Designing an antibody Fv against a putative pterin-4-alpha-carbinolamine dehydratase

This site on a putative pterin-4-alpha-carbinolamine dehydratase from Nonomuraea mixes charged and hydrophobic side chains across helices, strands and loops. A binder must cover the greasy patches while compensating any polar groups it pulls away from water. All structures and binding outcomes here are computed predictions, and none has been measured.

Target sequence: MWTQHDNEIRRTVEAPDFLTAIRIVDEIAVEAERLNHHPDIDIRWRKLHLVLTTHDAGGLTDLDYRLAEIIDGIAAKHGA

Starting design: VH: DVQLQESGPGLVKPSQSLSLTCTVTGYSIKQLKLYNWIRQFPGNKLEWMGYIVFLGNTYYNPSLKSRISITRDTSKNQFFLQLNSVTTEDTATYYCAISLGDTGYWGQGTLVTVSA VL: DIVLTQSPTIMSVSPGEKVTLTCSASSSINSNAFYWYQQKPGSSPKVWIYSSSSLASGVPARFSGSGSGTSYSLTISSMEAEDAASYFCLQYSSNPFTFGGGTKLELK

Folding the sequences together gives this model.
Amino acid sequence: MWTQHDNEIRRTVEAPDFLTAIRIVDEIAVEAERLNHHPDIDIRWRKLHLVLTTHDAGGLTDLDYRLAEIIDGIAAKHGA
Amino acid sequence: DVQLQESGPGLVKPSQSLSLTCTVTGYSIKQLKLYNWIRQFPGNKLEWMGYIVFLGNTYYNPSLKSRISITRDTSKNQFFLQLNSVTTEDTATYYCAISLGDTGYWGQGTLVTVSA
Amino acid sequence: DIVLTQSPTIMSVSPGEKVTLTCSASSSINSNAFYWYQQKPGSSPKVWIYSSSSLASGVPARFSGSGSGTSYSLTISSMEAEDAASYFCLQYSSNPFTFGGGTKLELK
């Protein structure tokens, strides 16, 4: 599901429809603000292309994996 | 019940390589976590050495990057440390750890003495 | 490298006294990537306070953590004998991950 590319991890989440994709983004945004750690999100209709990295670390940290687990849970909750 | 156990030679001669195994039970090393090696010097100073991610890529402390290698064998649920060209300054207690975060698990540590 | 400075190296405290341990960072860090570890002799370090202020499972309520940016503290409201240990701060906001030098907390 998540794949590593250099110093980042990436996942594509495919929602059942566009409104569900936006709801997933909104829920991710709440968690990202709480963690003060934010993904790159590219929205293509009902596909979300997500990228996680820790810029200040020049690579991956536990913050990336904490947020990835949260994202996986949100996606699963919405049938993605 | 998650347990980590470090194993390997307790005595290594200068200029040789230090090799340690972390054996993990009760937790799969394929899980979405960082798998770390940390050492503690005499005098209690702690140094993060590096990690291997669940997908197999590594990141090393720049102070060690020319000498360190971290690998894994997922079929045995083990990950490994190799530190080359050791000196007496590498004498330390070596720990393996799953995550340094809120669900972190550490092994009990193994002392490695580098001595002629 | 982000340097974490803990002072003093040793602190002796009587039972029931309030304890405050400090950790200063050489540059600002994400407080969600700031941790306190407790270590007793002969044991590995244990996560004690995560994300600067959240208590790890099993940690007594007399402990608290606070801070942001470059300044962090661990507080014990009333010292107990079991609290005697070494305490280390850790950051993983920036690579390499770094630990403070530790404060040894002793019971008077």
């Amino acid at each position: 599901m998540w794949t590593q590319h250099d110093n980042e991890i990436r996942r594509t989440v495919e929602a059942p429809d566009f409104l569900t994709a936006i709801r997933i983004v909104d829920e991710i945004a709440v968690e990202a603000e709480r963690l003060n750690h934010h993904p790159d999100i590219d929205i293509r209709w009902r596909k979300l292309h997500l990228v996680l990295t820790t810029h200040d670390a020049g690579g991956l940290t536990d913050l990336d994996y904490r947020l990835a687990e949260i994202i996986d849970g949100i996606a699963a909750k919405h049938g993605a | 019940d998650v347990q980590l156990q470090e194993s390997g030679p307790g005595l290594v001669k200068p200029s040789q390589s230090l090799s340690l195994t972390c054996t993990v039970t009760g937790y799969s090393i394929k899980q979405l976590k960082l798998y770390n090696w940390i050492r503690q010097f005499p005098g209690n100073k702690l140094e993060w050495m590096g990690y291997i991610v669940f997908l197999g890529n590594t990141y090393y402390n720049p102070s060690l990057k020319s000498r360190i290698s971290i690998t894994r064998d997922t079929s045995k649920n083990q990950f490994f440390l190799q530190l080359n060209s050791v000196t007496t300054e590498d004498t330390a207690t070596y720990y393996c750890a799953i995550s340094l975060g809120d669900t972190g698990y550490w092994g009990q540590g193994t002392l490695v003495t580098v001595s002629a | 490298d982000i340097v974490l400075t803990q002072s003093p190296t040793i602190m002796s405290v009587s039972p029931g006294e309030k304890v405050t341990l400090t950790c200063s960072a050489s540059s600002s860090i994400n407080s969600n990537a700031f941790y306190w570890y407790q270590q007793k002799p002969g044991s590995s370090p244990k996560v004690w306070i995560y994300s600067s202020s959240s208590l790890a499972s099993g940690v007594p309520a007399r402990f608290s953590g606070s801070g942001s940016g470059t300044s962090y503290s661990l507080t014990i409201s009333s010292m107990e004998a079991e609290d005697a240990a070494s305490y280390f701060c850790l950051q993983y906001s920036s690579n390499p991950f770094t630990f403070g030098g530790g404060t040894k907390l002793e019971l008077k």

Numbering is sequential along each chain, with no antibody scheme applied. Binder residues are marked VH or VL, and unmarked residues belong to the target. Each design is built from and compared with the working design, the best so far.

1. Problem: What does VH L34D/F54L with VL Y92A do to the starting design? Solution: The result is expected to be a weaker binder and is dropped. No reliable pose emerges. Originally VH L34 in CDR-H1 rests against T61, D62 and Y65, VL Y92 contacts D62, L63 and R66, and VH F54 has no steady partner. Trading hydrophobic packing for a charge may hurt, but the swaps cannot be separated.

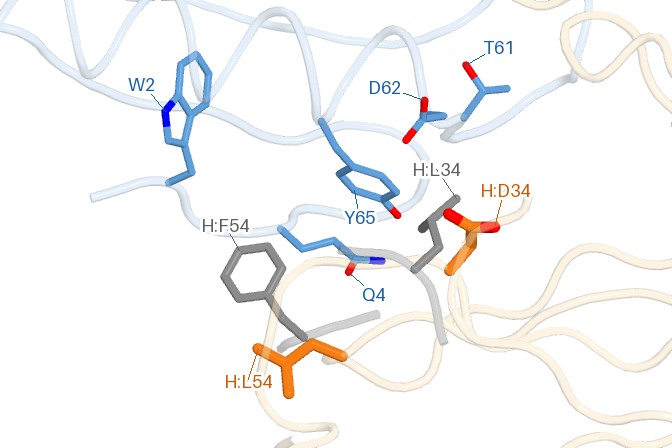
VH L34D/F54L near Q4, T61, D62 and Y65, with old side chains gray, new ones orange and target residues blue. In every panel, a dashed line is a polar contact in that particular model; the text goes by what most predictions agree on, which may be fewer bonds.

2. Problem: How does VH K33R/L55E fare? Solution: It is expected to be a much stronger binder and becomes the working design. Arginine keeps lysine's salt bridge to E69. In CDR-H2, glutamate packs against Q4 as leucine did and adds a hydrogen bond to its backbone. That polar anchor on a target strand may help, though either swap could be responsible.

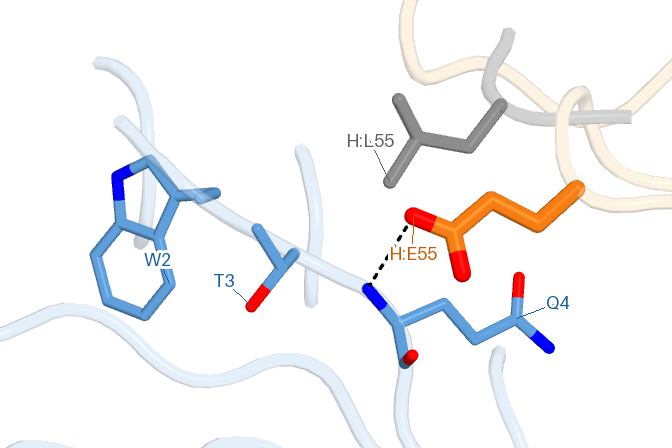
VH L55E beside W2, T3 and Q4.

3. Problem: What follows from VL Y92F in CDR-L3? Solution: Expect a binder of about equal strength, so the tyrosine stays. Phenylalanine still lies against D62 but loses the L63 packing and, lacking a hydroxyl, the hydrogen bond to R66. Those contacts apparently contribute little.

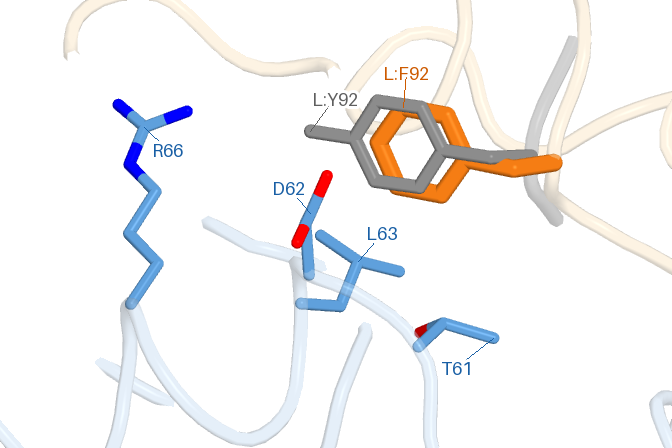
VL Y92F among T61, D62, L63 and R66.

4. Problem: What about VH Y59F/S99G with VL N30P? Solution: A weaker binder is expected, and the swaps are discarded. VH F59 gives up tyrosine's contacts with N7 and G59 and moves to G58, while VH position 99 only grazes D62 either way. Proline cannot donate VL N30's hydrogen bonds to the L35 and N36 backbone, and VL N32 loses contacts too. Disruption of CDR-L1 is a plausible cause.

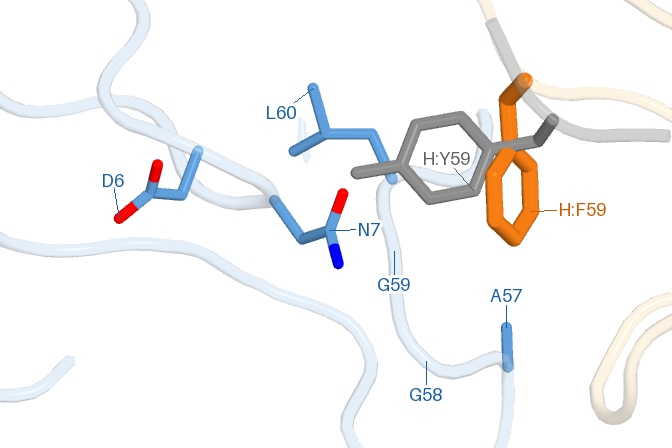
VH Y59F near N7, G58 and G59.

5. Problem: How does VH Q31K/V53T/Y59N compare? Solution: This is expected to be a stronger binder, and all three swaps carry forward. Threonine, shaped like valine, keeps the packing on Q4 and adds a hydrogen bond to it. Neighboring VH F54 now reaches Q4, I9 and Y65. VH N59 loses tyrosine's hold on N7 and G59, and VH position 31 has no steady contact before or after. A better-seated CDR-H2 may explain the gain.

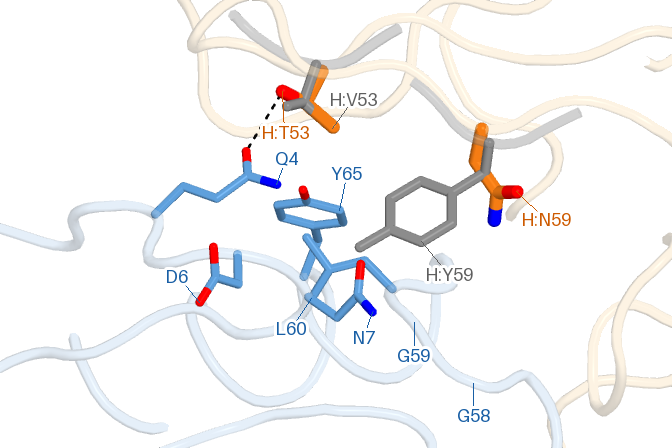
VH V53T/Y59N near Q4, N7, G59 and Y65.

6. Problem: What is the effect of VH L32T in CDR-H1? Solution: The design is expected to be a weaker binder, so leucine remains. Leucine spans W2 and Y65, whereas the shorter, more polar threonine reaches only Y65. This aromatic patch seems to need the longer hydrophobic side chain.

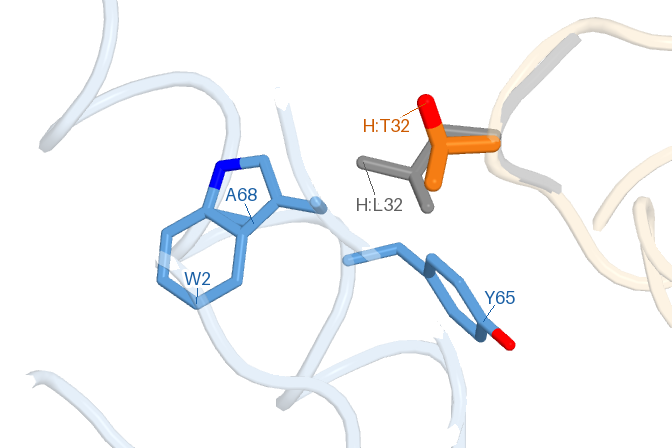
VH L32T beside W2, Y65 and A68.

7. Problem: Where does VL Y92D lead? Solution: It gives what is expected to be a stronger binder, now the working design. Aspartate abandons tyrosine's contacts with D62, L63 and R66 and sits close to the like charge of D62, normally a liability. Elsewhere, VH N57 gains a hydrogen bond to the D6 backbone. The local contacts do not explain the improvement.

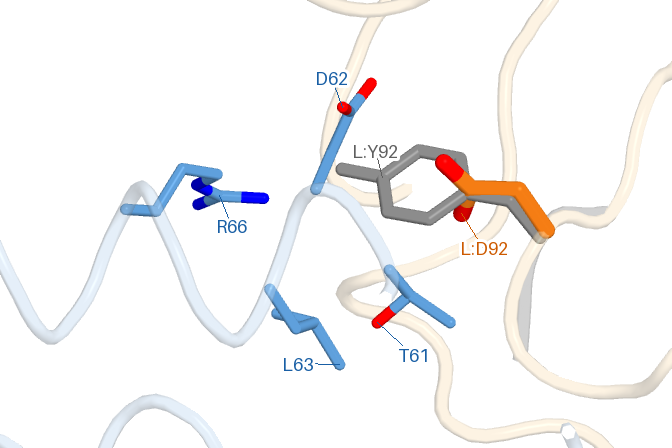
VL Y92D among T61, D62, L63 and R66.

8. Problem: What happens with VH R33K and VL N30E/S94V? Solution: A much weaker binder is expected, and none of the swaps is kept. Lysine preserves the E69 salt bridge. VL E30, however, loses asparagine's hydrogen bonds to the L35 and N36 backbone and approaches the negative D56, while VL V94 loses serine's bond to the D56 backbone. Lost donors and charge repulsion may both contribute.

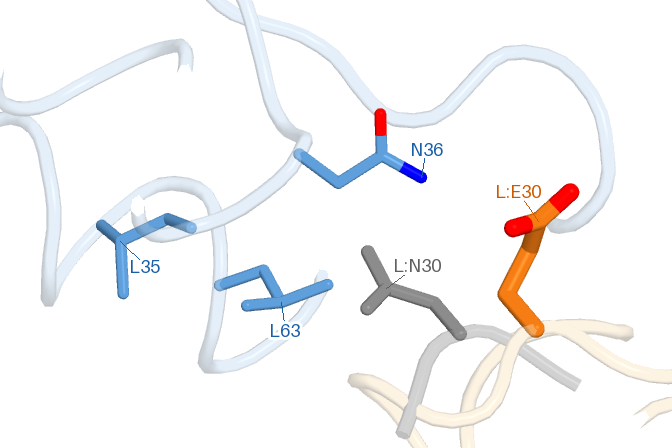
VL N30E near L35, N36 and L63.

9. Problem: How does VH L34K with VL Y35F turn out? Solution: The pair is expected to make a much weaker binder and is set aside. The model cannot settle on a pose. VH L34 had packed against L60, T61 and Y65, while VL Y35 only brushed D62 and R66. As in design 1, a charge at VH position 34 is the suspect, although neither design isolates it.

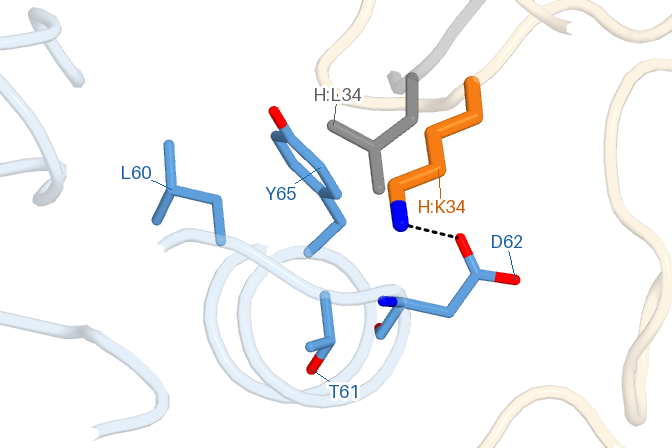
VH L34K beside L60, T61, D62 and Y65.

10. Problem: What comes of VH R33Y/N59L with VL N95Y? Solution: Expect a much weaker binder, leaving the working design unchanged. VH Y33 packs on Y65 and hydrogen-bonds to E69 but cannot form arginine's salt bridge. VH position 59 stays marginal. VL Y95 keeps the A57 packing and gains a backbone bond with D56, as VL S94 loses its own. The missing charge pair is one possible cause.

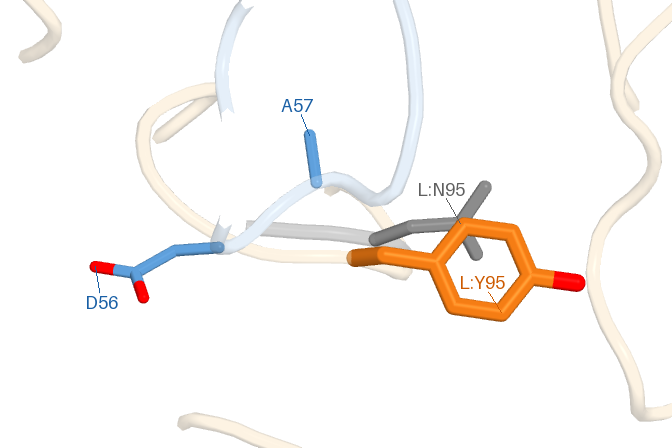
VL N95Y next to D56 and A57.

11. Problem: How does VH S99H with VL S51W perform? Solution: It is expected to be a weaker binder and goes no further. Histidine in CDR-H3 packs on D62, which serine only grazed. Tryptophan in CDR-L2 lies against R66 but loses serine's hydrogen bond to it. Added bulk may be a poor substitute for that bond.

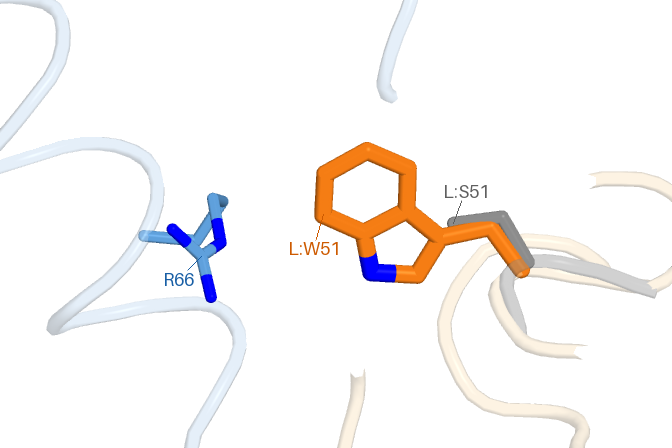
VL S51W beside R66.

12. Problem: What does VH T53N do? Solution: This swap is expected to yield a much weaker binder, so threonine stays. Asparagine hydrogen-bonds to both Q4 and Y65, yet threonine's packing on Q4 disappears, as do the contacts of VH F54 with Q4 and VH L34 with L60. Close fit seems to matter more than an extra polar contact.

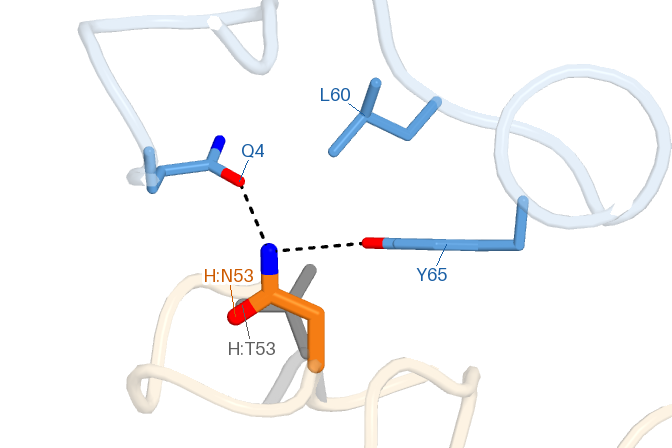
VH T53N among Q4, L60 and Y65.

13. Problem: And VH T53Y? Solution: A weaker binder is expected, and threonine is again retained. The ring covers Q4, I9 and L60, but the hydrogen bond to Q4 goes and VH F54 leaves Y65. The position appears to suit a compact residue that both packs and hydrogen-bonds.

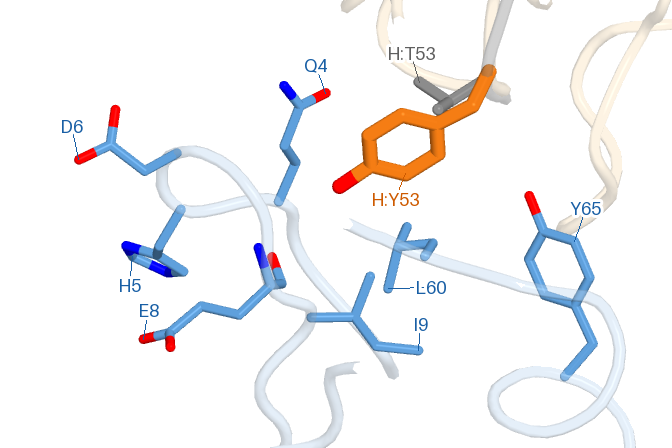
VH T53Y near Q4, I9, L60 and Y65.

14. Problem: What results from VH L100F with VL S93Q/S94T? Solution: The combination is expected to be a stronger binder and is adopted. VH F100 keeps its backbone hydrogen bond to D62, VL Q93 remains peripheral, and VL T94 packs on D56 in place of serine's hydrogen bond. Y65 changes partners, leaving VH L34 and VH F54 for VH R33 and a hydrogen bond from VH S99. That rearrangement may help, but no single swap can be credited.

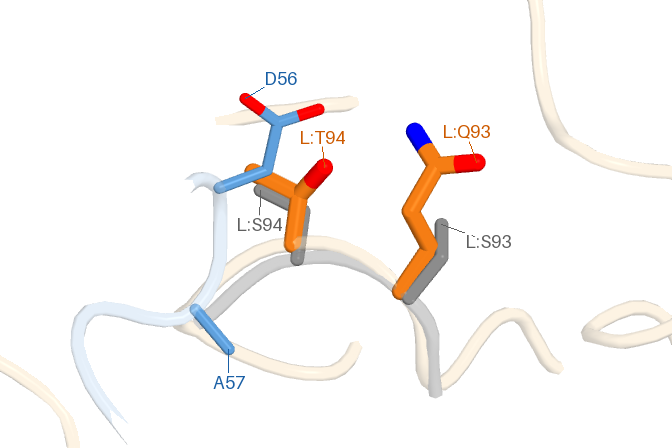
VL S93Q/S94T beside D56 and A57.

15. Problem: How does the reversion VH N59Y fare? Solution: It is expected to be a much weaker binder, so asparagine stays. Tyrosine hydrogen-bonds to N7 and the D6 backbone and packs on N7 and G59. However, asparagine's current bond to the A57 backbone is lost, along with VL N95's backbone bond with D56. The ring may disturb how this stretch of the target sits against both chains.

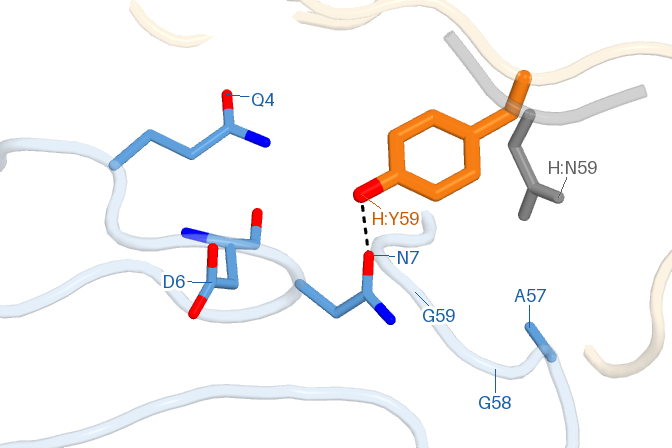
VH N59Y near D6, N7, A57 and G59.

16. Problem: What about VH E55I/F100K with VL Q93Y? Solution: The outcome is expected to be a much weaker binder and is not kept. Isoleucine packs on Q4 but loses glutamate's T3 contact and hydrogen bond to the Q4 backbone. VH K100 loses the backbone bond to D62. VL Y93, unlike glutamine, firmly engages H37, T54, D56, A57 and L63, apparently without offsetting the lost anchors.

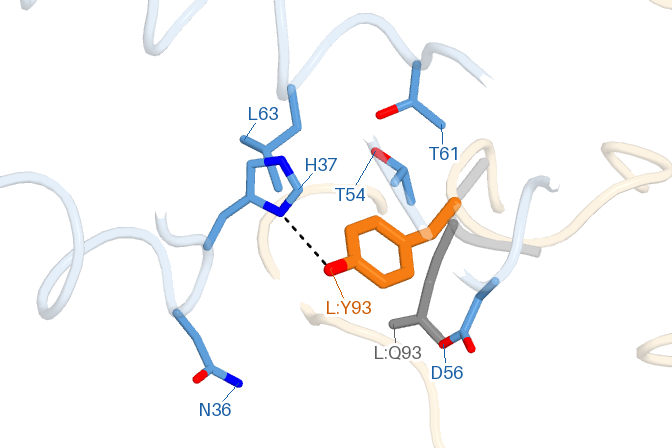
VL Q93Y among H37, T54, D56 and L63.

17. Problem: What follows from VH T53S/S99Y with VL F97L? Solution: Expect a much weaker binder, with nothing carried forward. VH S53 keeps the Q4 hydrogen bond but, without threonine's methyl group, loses the packing. VH Y99 gives up serine's hold on Y65, and VL L97 no longer reaches T61 as phenylalanine did. Any of these losses could matter.

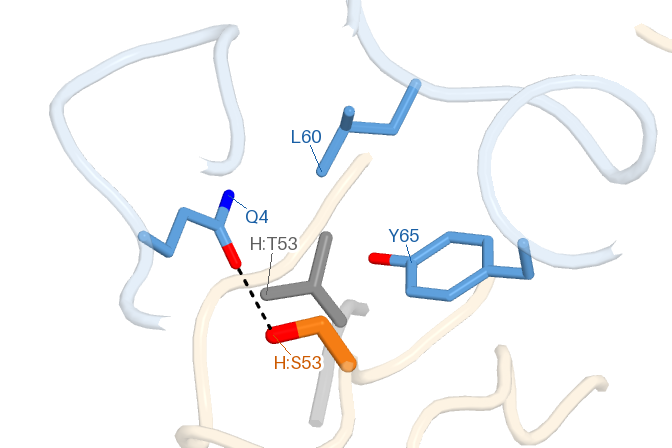
VH T53S near Q4, L60 and Y65.

18. Problem: How does VH Y51K/N59T compare? Solution: A much weaker binder is expected, and the working design stands. Lysine preserves tyrosine's hydrogen bond to the L60 backbone but not its packing, and VH L34 also leaves L60. Threonine loses asparagine's bond to the A57 backbone. Uncovering the hydrophobic L60 may be part of the cost.

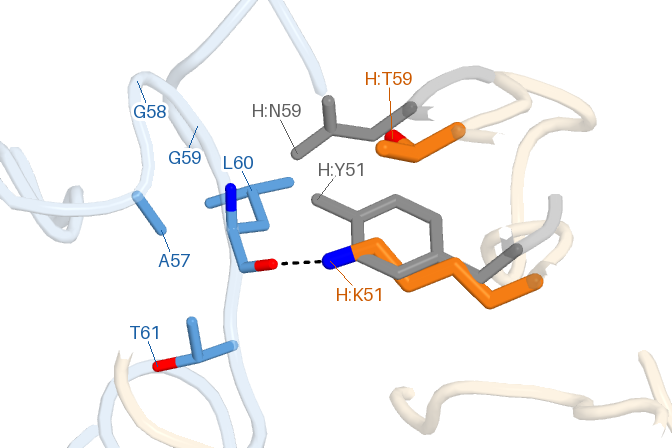
VH Y51K/N59T near A57, G58 and L60.

Design 14 is the best overall, combining its swaps with those of designs 2, 5 and 7. It has a confidently modelled interface and is expected to be a much stronger binder than the start.

Final design: VH: DVQLQESGPGLVKPSQSLSLTCTVTGYSIKKLRLYNWIRQFPGNKLEWMGYITFEGNTNYNPSLKSRISITRDTSKNQFFLQLNSVTTEDTATYYCAISFGDTGYWGQGTLVTVSA VL: DIVLTQSPTIMSVSPGEKVTLTCSASSSINSNAFYWYQQKPGSSPKVWIYSSSSLASGVPARFSGSGSGTSYSLTISSMEAEDAASYFCLQDQTNPFTFGGGTKLELK

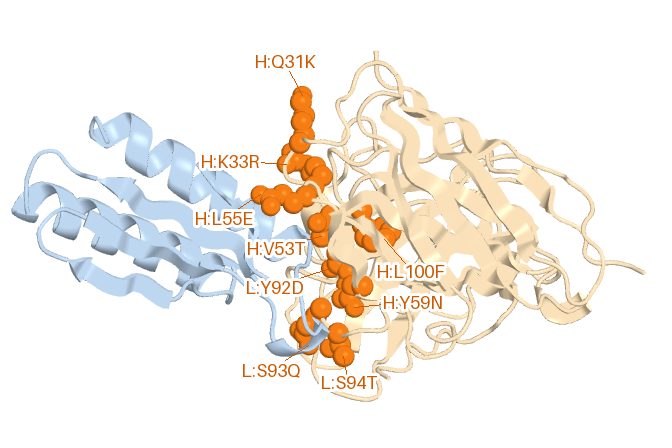
The final complex, with the target pale blue, the binder pale orange and side chains that differ from the start as orange spheres.

The predictions favor hydrophobic cover of W2, I9, Y65, L60 and T61, supplied by VH L32, VH L34, VH Y51, VH F54 and VL F97. Around Q4 they favor residues that both pack and hydrogen-bond, namely the compact VH T53 and the longer VH E55. A positive VH residue 33 pairs with E69. Small polar residues complete the interface: VH N59 at A57, VH S99 at Y65, VL S51 at R66, and VL N30 and VL N32 along the backbone from R34 to N36. The backbone of VH F100 holds D62. Aspartate is preferred at VL position 92, for reasons that remain unclear.

Single swaps argue against threonine at VH position 32, asparagine or tyrosine at VH position 53, and tyrosine at VH position 59. With less certainty, combined swaps argue against charges at VH position 34 and the loss of hydrogen-bond donors at VL position 30. On this target, a larger side chain with more contacts is often predicted to bind less well than a smaller one that fits.